# Nanobody designs against a chytrid prefoldin alpha subunit

Target, the prefoldin alpha subunit from Chytridiomycetes (possibly a single domain of it): MALTPEVAQKVLTEIQNKIVETSRQLSIVRAQLSTRDREKRVCELTVKELASLDSNTGSYRAVGKMFIQEPLPGLIKELETRKQESEREAKNFERAAGKLERDLNDAQNTWKEIMHRAKPAA

Starting nanobody (VHH), numbered sequentially along the chain: QVKLEESGGGLVQAGGSLRLSCAASGSTSSILEVGWFRQAPGKEREFVADIFWSGGSTYYADSVKGRFTIYRDNYKNTVYLQMNSLKPEDTAVYYCNALLLSTAKDYWGQGTQVTVSS

Predicted starting complex, target first:
């Protein structure tokens, strides 16, 4: 069914709005994913470095502007917990990103199809 | 923080319909998506449908496509799951889930029982 110029313009405007909003959400979701992946890697590397220390070596944790000695096994356990939380959070955003990427691709393809069919010979 | 309250579950004959509601309260402006999951006795929780809070894009499990519709009231913080053509295999506890953009955490309701008799 052929589209009138007025109907085609309304449809293209709606699709453009969908593309813009989906792209904005995807950008935010990707930033959150990147942050959570970075937090996971920091925890992994810190645990690896701490695991090479002698069990008698003290370790310190900042508490405001003070430092307290904290046993290495407790600090390592805290870092492993934070790593696991970052992994779960990243998985949530990865799943959402996949859905948004599909939506964006579908909207862009629909835009291209309408523009191709509405393209005048003039 | 977000709190989710489900309602609308119950007993219905096969072929019947139910509408589930998930009312969200708290910091709802940071919700990215709300979804429904279900868990039958002795089975793992499975995805049913979800909807993005802004923009309204929806996704469905293959087992419910064409029978279930998820939608949101634009003026309420409530997501609905309209379940039509219900089958005994749809019997489960249905849980609402919200994923928040700001915390990357998901929040769950307490669930509502749906029982479909043959």
């Amino acid at each position: 069914m052929a589209l009138t110029p007025e109907v085609a313009q309304k449809v293209l405007t709606e699709i453009q709005n969908k593309i813009v909003e989906t792209s904005r959400q995807l950008s935010i979701v990707r930033a959150q994913l990147s942050t959570r992946d970075r937090e996971k890697r920091v925890c992994e590397l810190t645990v690896k470095e701490l695991a090479s220390l002698d069990s008698n070596t003290g370790s310190y944790r900042a508490v405001g502007k003070m430092f307290i000695q904290e046993p290495l096994p407790g600090l390592i356990k805290e870092l492993e917990t934070r790593k696991q939380e970052s992994e779960r959070e990243a998985k949530n955003f990865e799943r959402a990103a996949g859905k948004l990427e599909r939506d964006l691709n579908d909207a862009q393809n629909t835009w291209k199809e309408i523009m191709h069919r509405a393209k005048p010979a003039a | 923080q977000v709190k989710l309250e489900e309602s609308g579950g119950g007993l219905v004959q096969a072929g019947g319909s139910l509408r589930l509601s998930c009312a969200a309260s708290g910091s709802t402006s940071s919700i990215l998506e709300v979804g429904w999951f279900r868990q039958a006795p002795g089975k793992e929780r499975e995805f049913v449908a979800d909807i993005f809070w802004s923009g309204g894009s929806t996704y469905y499990a293959d087992s419910v496509k064409g029978r279930f519709t998820i939608y949101r009231d634009n003026y309420k913080n409530t997501v609905y799951l309209q379940m039509n053509s219900l089958k005994p295999e749809d019997t489960a506890v249905y849980y609402c889930n919200a994923l928040l953009l700001s915390t990357a955490k998901d929040y769950w309701g307490q669930g509502t029982q749906v029982t479909v008799s043959s």

Every structure and outcome here reflects how a predictive model sees the interface, and none comes from a bench measurement.

## Design 1: D106Q

Replacing the nanobody's D106, in CDR3, with glutamine is predicted to diminish binding. The replacement exchanges a short, negatively charged side chain for a longer, neutral amide. The model cannot place the nanobody reliably on the target either before or after the change, so there are no dependable contacts to explain the result. The starting sequence remains the incumbent, the best design so far.

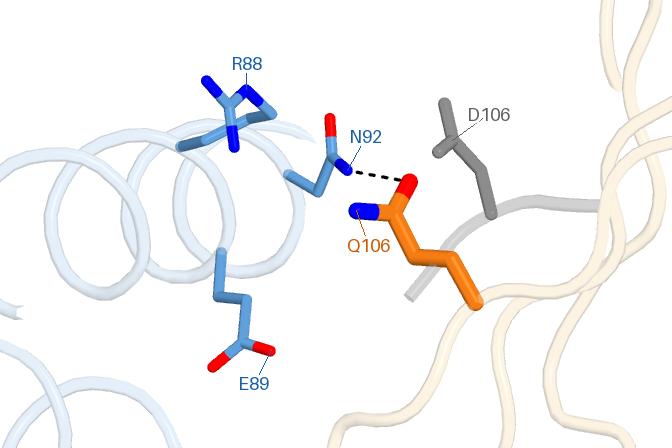
D106Q near target R88, E89 and N92, with the old side chain in gray, the new one in orange and the target's residues in blue. Here and below, any dashes link polar atoms that lie close in one sampled model; some don't hold up in repeat predictions, and the text doesn't count them.

## Design 2: E33L

E33L, in the nanobody's CDR1, is expected to leave affinity about where it was. Leucine removes a negative charge and offers a branched hydrocarbon of broadly similar size. The binding geometry stays uncertain, so it is unclear what either side chain touches. The replacement is not carried forward.

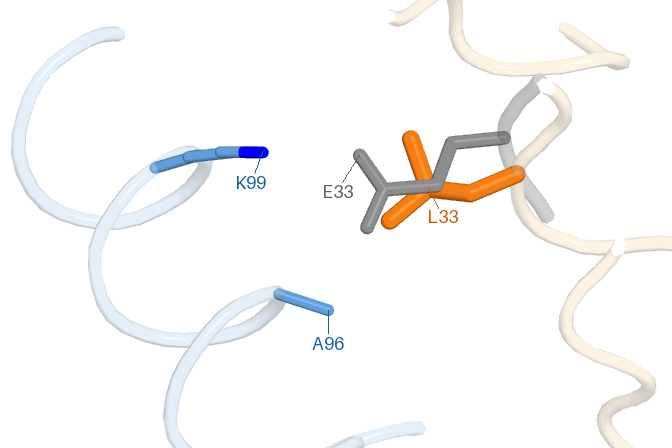
E33L shown with target A96 and K99.

## Design 3: A104T

Threonine in place of the nanobody's A104, in CDR3, is expected to reduce affinity. It adds a hydroxyl and a branch close to the backbone, which takes up room and narrows the shapes a loop can adopt. Either effect could matter, but neither version docks convincingly enough to tell. Alanine stays.

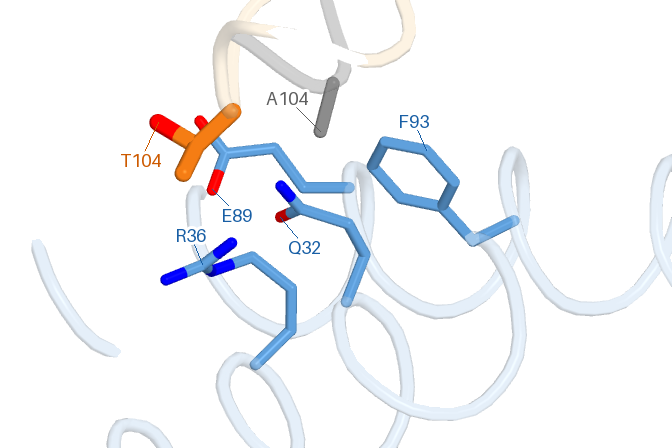
A104T shown with target Q32, R36, E89 and F93.

## Design 4: E33G

With glycine at nanobody position 33, binding is predicted to diminish. Leucine removed the same charge with little effect, so the lost charge alone is an unlikely cause. The missing side chain or the looser backbone is more plausible, though there is still no trustworthy complex to check this against. The incumbent keeps E33.

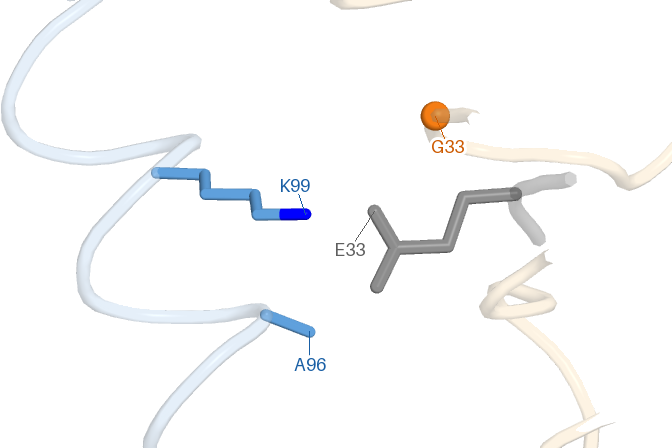
E33G shown with target A96 and K99.

## Design 5: D106F

The CDR3 replacement D106F is predicted to diminish binding. A polar amide and an aromatic ring have now both fared worse than the nanobody's aspartate, which hints that its charge or compact shape is useful. The placement on the target remains unresolved, so no particular contact can be blamed. D106 is retained.

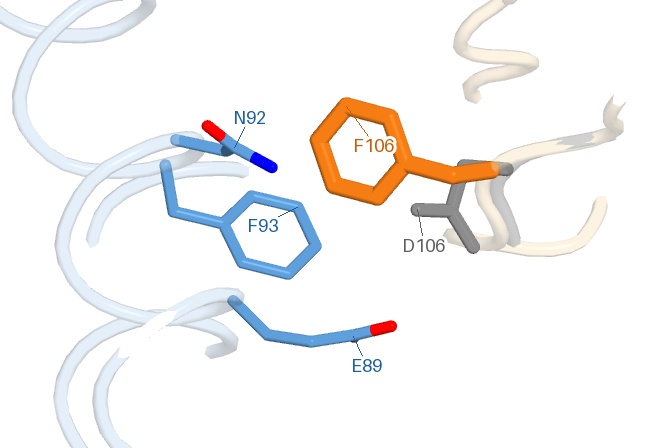
D106F near target E89, N92 and F93, with the old binder laid onto the new pose.

## Design 6: Y59R

Exchanging the nanobody's Y59, in CDR2, for arginine is expected to reduce affinity. A flat ring tipped with a hydroxyl gives way to a flexible, positively charged chain. With neither complex modelled reliably, contacts offer no explanation. The starting sequence is still the incumbent.

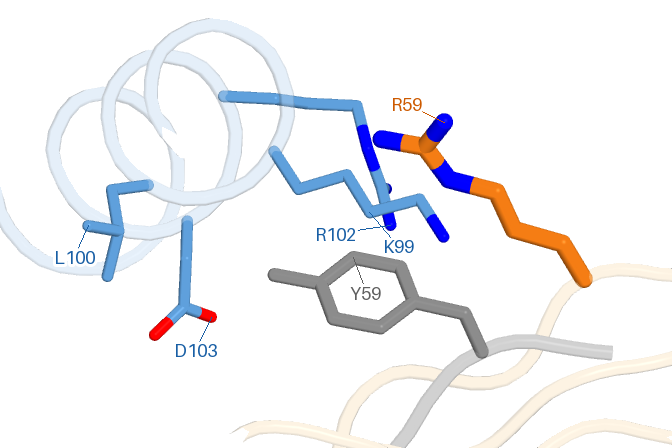
Y59R shown with target K99, L100, R102 and D103.

## Design 7: F52N and S102R

Together, F52N in CDR2 and S102R in CDR3 are predicted to boost binding. For the first time, the nanobody settles into a credible position, against a helical surface of the target. Its new N52 lies against target K99 and L100 and forms a hydrogen bond with target D103. Its new R102 only grazes target Q32.

An asparagine amide can donate a hydrogen bond to a carboxylate, which phenylalanine's ring cannot, so it plausibly suits this partly charged patch. Still, the replacements arrive together and the earlier contacts are unknown, so neither can be given the credit alone. Both enter the new incumbent.

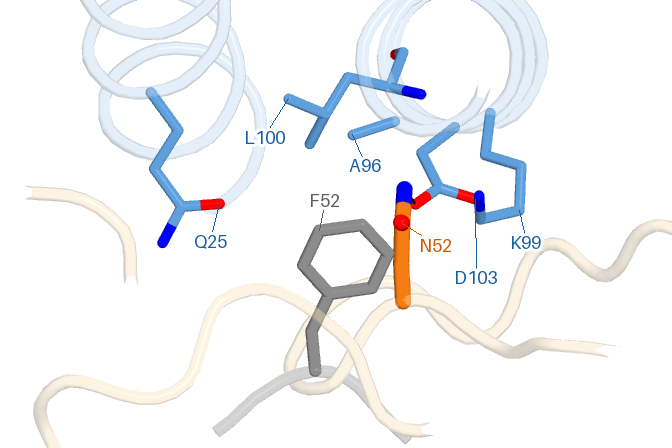
F52N shown with target Q25, A96, K99, L100 and D103.

## Design 8: E33F

On this background, E33F is expected to enhance affinity. In the incumbent, the nanobody's E33 forms salt bridges with target R95 and K99. Phenylalanine gives these up and rests against target A96, K99 and L100. Alanine, leucine and the hydrocarbon stem of lysine make a suitable bed for a ring, and covering them may be worth more than exposed charge pairs. Leucine made no difference here and glycine fared worse, both on the starting sequence, so removing the charge does not seem sufficient in itself.

The surrounding interface also shifts. Nanobody L32 moves from target V29 to Q25, N52 gains a hydrogen bond to target Q25, and Y59 gains one to target D103. Nanobody F47 and D50 both lose hold of target R95. The improvement may owe something to this reseating as well as to the ring. F33 is carried forward.

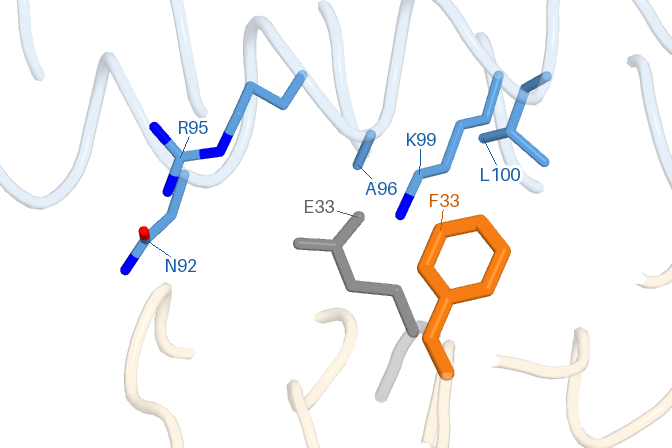
E33F shown with target N92, R95, A96, K99 and L100.

## Design 9: Y59N

Binding is predicted to diminish when the nanobody's Y59 becomes asparagine. The tyrosine leans against target K99, R102 and D103 and hydrogen bonds to D103, whereas the shorter asparagine just brushes target R102. A new hydrogen bond from the backbone of nanobody A104 to target N92 does not make up the difference.

Arginine also fared worse at this position, so length or polarity alone seems inadequate. The site appears to favor tyrosine's combination of a broad ring and a hydroxyl at its far end. The incumbent keeps Y59.

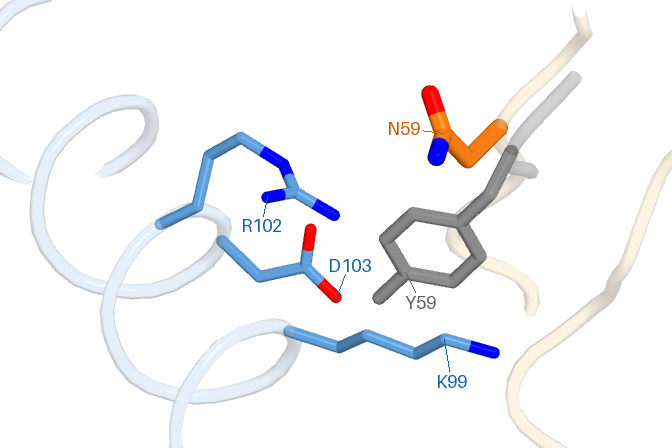
Y59N shown with target K99, R102 and D103.

## Design 10: A104G

Trimming the nanobody's A104 to glycine is predicted to boost binding. Alanine sits against target E89, while glycine makes a backbone hydrogen bond to target N92. Next door, nanobody K105 gains a salt bridge with target E89.

Losing the methyl group may give CDR3 the room or flexibility to make both interactions. That reading agrees with the poorer outcome for the bulkier threonine in design 3. The bond to N92 also appeared in design 9 without rescuing it, so it is no guarantee of improvement. G104 joins the incumbent.

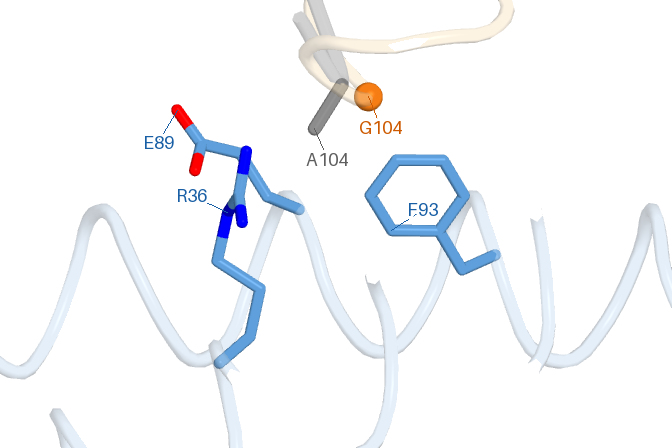
A104G shown with target R36, E89 and F93.

## Design 11: L32V

The CDR1 replacement L32V is expected to reduce affinity. The nanobody's leucine fits against target Q25, but valine, one carbon shorter, scarcely reaches it. Nanobody R102 also loses its contact with target I28 and moves away from target R24.

Separating those positive charges should be helpful in principle, so the lost packing is the likelier cause of the decline. Hydrophobic character apparently needs to come with enough reach at this position. L32 stays.

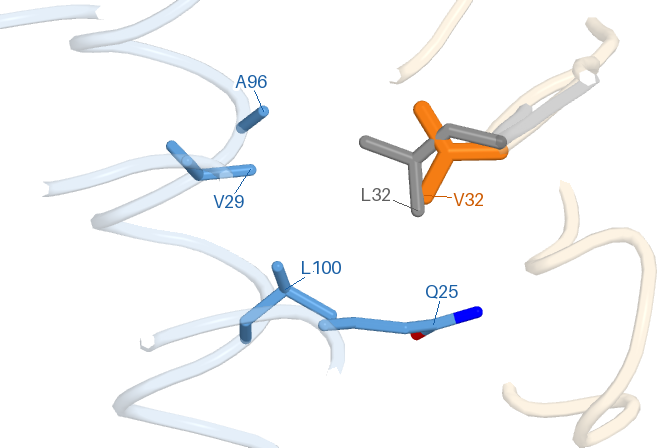
L32V shown with target Q25, V29, A96 and L100.

## Design 12: S30D

Aspartate in place of the nanobody's S30, in CDR1, is expected to enhance affinity. Neither residue makes a lasting contact with the target, so the contacts do not explain the gain. The added negative charge might influence the loop's shape or act at a distance on the target's basic residues, but both ideas are speculation. D30 becomes part of the incumbent.

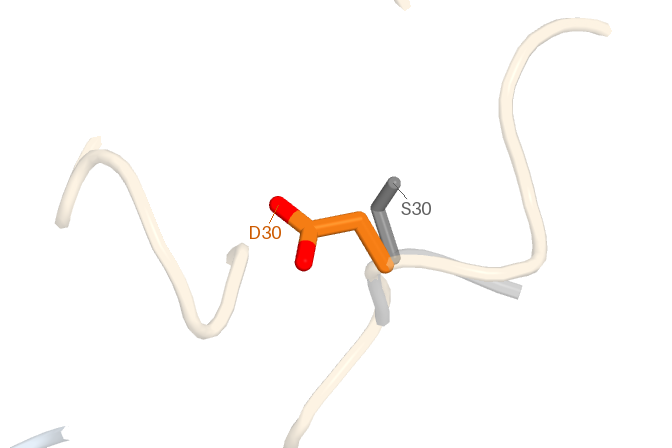
S30D, with no target residue close enough to be drawn.

## Design 13: D106Q

Tried again on the current incumbent, D106Q is once more predicted to diminish binding. This time there are contacts to compare. The nanobody's aspartate only skims target N92, and glutamine forms a hydrogen bond with it, but the salt bridge between nanobody K105 and target E89 disappears.

The new bond apparently does not repay the lost charge pair. Aspartate may help hold this end of CDR3 in a useful arrangement, which would also fit the earlier results for glutamine and phenylalanine. D106 is kept.

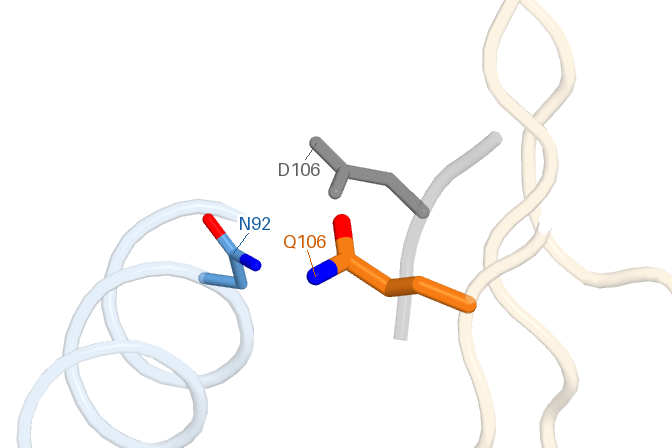
D106Q shown with target N92.

## Design 14: N52R

Arginine at nanobody position 52, in CDR2, is expected to reduce affinity. The incumbent's asparagine hydrogen bonds to target Q25. Arginine keeps that bond, adds one to target T22, presses against T22 and L100, and forms a salt bridge with target D103. Elsewhere, nanobody S54 loses its hydrogen bond to target E21, and nanobody R102 draws away from target R24.

The richer contacts at position 52 do not account for the outcome. One possibility is that a long side chain disturbs the neighboring part of CDR2 and is costly to immobilize and strip of water. The compact N52 remains.

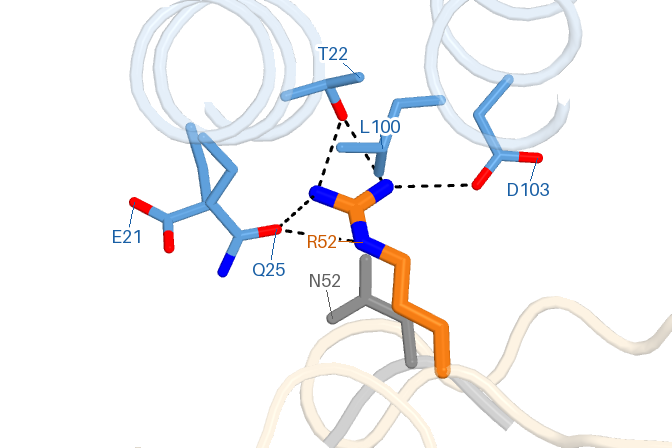
N52R shown with target E21, T22, Q25, L100 and D103.

## Design 15: S57Q

Predicted binding is essentially unchanged by S57Q in CDR2. The nanobody's serine hydrogen bonds to target K18 and D103, while the longer glutamine bonds to target T22 and lies against D103. Nanobody D106 gains a salt bridge with target R88, but Y59 loses its packing against target K99 and D103, along with its hydrogen bond to D103.

The gains and losses seem to cancel. With no clear advantage from glutamine, the incumbent keeps S57.

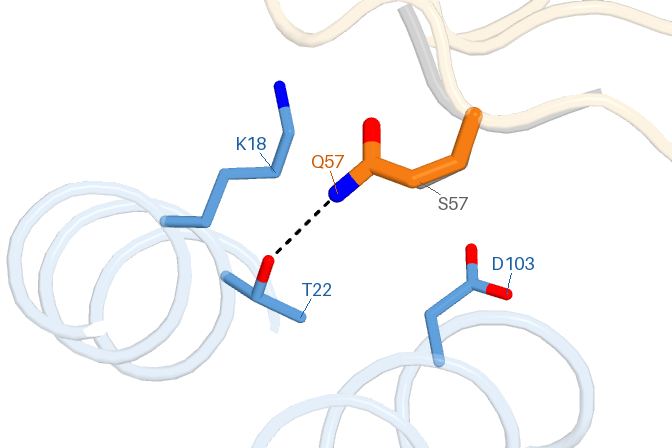
S57Q shown with target K18, T22 and D103.

## Design 16: L32G

Replacing the nanobody's L32 with glycine is predicted to diminish binding sharply. Leucine's contact with target Q25 vanishes, and glycine finds no stable partner. Nanobody L101 slides from target I28 to V29, and nanobody D50 comes to rest against target K99.

Shortening this side chain to valine was already unfavorable, and removing it is much more so. The trend suggests that leucine fills space needed to seat the neighboring loops, although glycine's extra flexibility may add to the cost. L32 is retained.

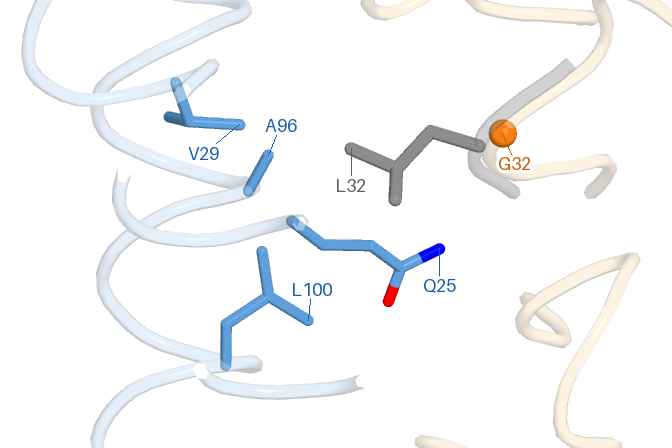
L32G shown with target Q25, V29, A96 and L100.

## Design 17: L101K

Affinity is expected to be reduced by L101K in CDR3. The nanobody's leucine nestles against target I28, a natural pairing of branched hydrocarbons. Lysine makes only glancing contact with target I28, Q32 and F93. Nanobody R102 gains a backbone hydrogen bond to target R36 and leaves the vicinity of target R24, but this does not compensate.

A flexible, charged side chain probably covers this nonpolar spot less well than leucine does. The incumbent stands.

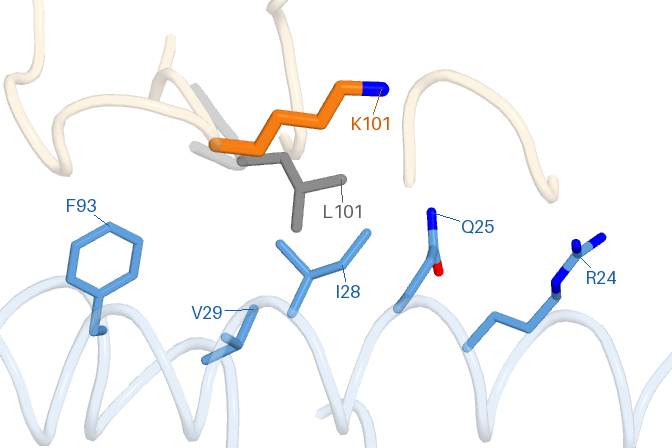
L101K shown with target R24, Q25, I28, V29 and F93.

## The final design

The best design overall is design 12, which carries S30D, E33F, F52N, S102R and A104G. It is predicted to bind far better than the starting nanobody, and its interface is modelled with confidence.

Final sequence: QVKLEESGGGLVQAGGSLRLSCAASGSTSDILFVGWFRQAPGKEREFVADINWSGGSTYYADSVKGRFTIYRDNYKNTVYLQMNSLKPEDTAVYYCNALLLRTGKDYWGQGTQVTVSS

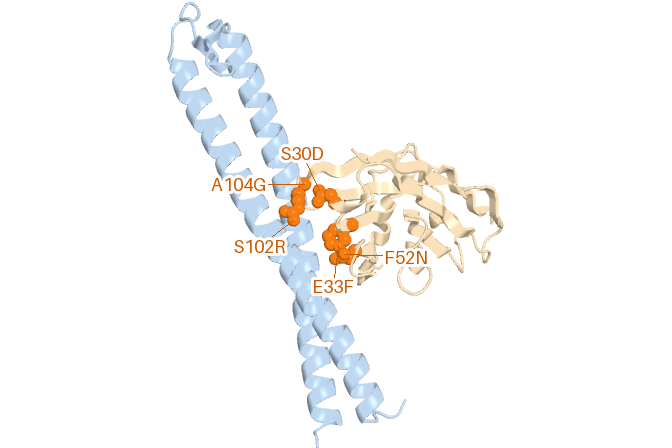
The whole final complex, with the target in pale blue, the binder in pale orange and the side chains that differ from the start as orange spheres.

## What this target wants from a binder

The predictions favor well-fitted nonpolar side chains against the target's helices. These are phenylalanine at nanobody position 33 over target A96, K99 and L100, leucine at 32 against target Q25, and leucine at 101 against target I28. Nanobody L99 also rests on target N92, though it was never varied.

In CDR2, the favored pattern is compact polar residues beside a tyrosine. Nanobody N52 bonds to target Q25, S54 to target E21 and Q25, and S57 to target K18 and D103, although glutamine does about as well at 57. Nanobody Y59 covers target K99 and bonds to D103, while nanobody D50 pairs with target K99.

In CDR3, the predictions favor glycine at 104 and aspartate at 106. The backbones of nanobody R102, T103 and G104 bond to target Q32, R36 and N92 respectively, and nanobody K105 pairs with target E89. Nanobody R102 also touches target I28 but sits near the like-charged R24, and its own contribution was never isolated. Aspartate at nanobody position 30 is favored for reasons the contacts do not reveal.

The predictions argue against shrinking the nanobody's L32, putting glycine at 33, replacing Y59 or D106, adding bulk at 104, and placing a long, positively charged side chain at 52 or 101. An added hydrogen bond or salt bridge is not enough to favor a replacement, particularly when neighboring residues lose their contacts in exchange.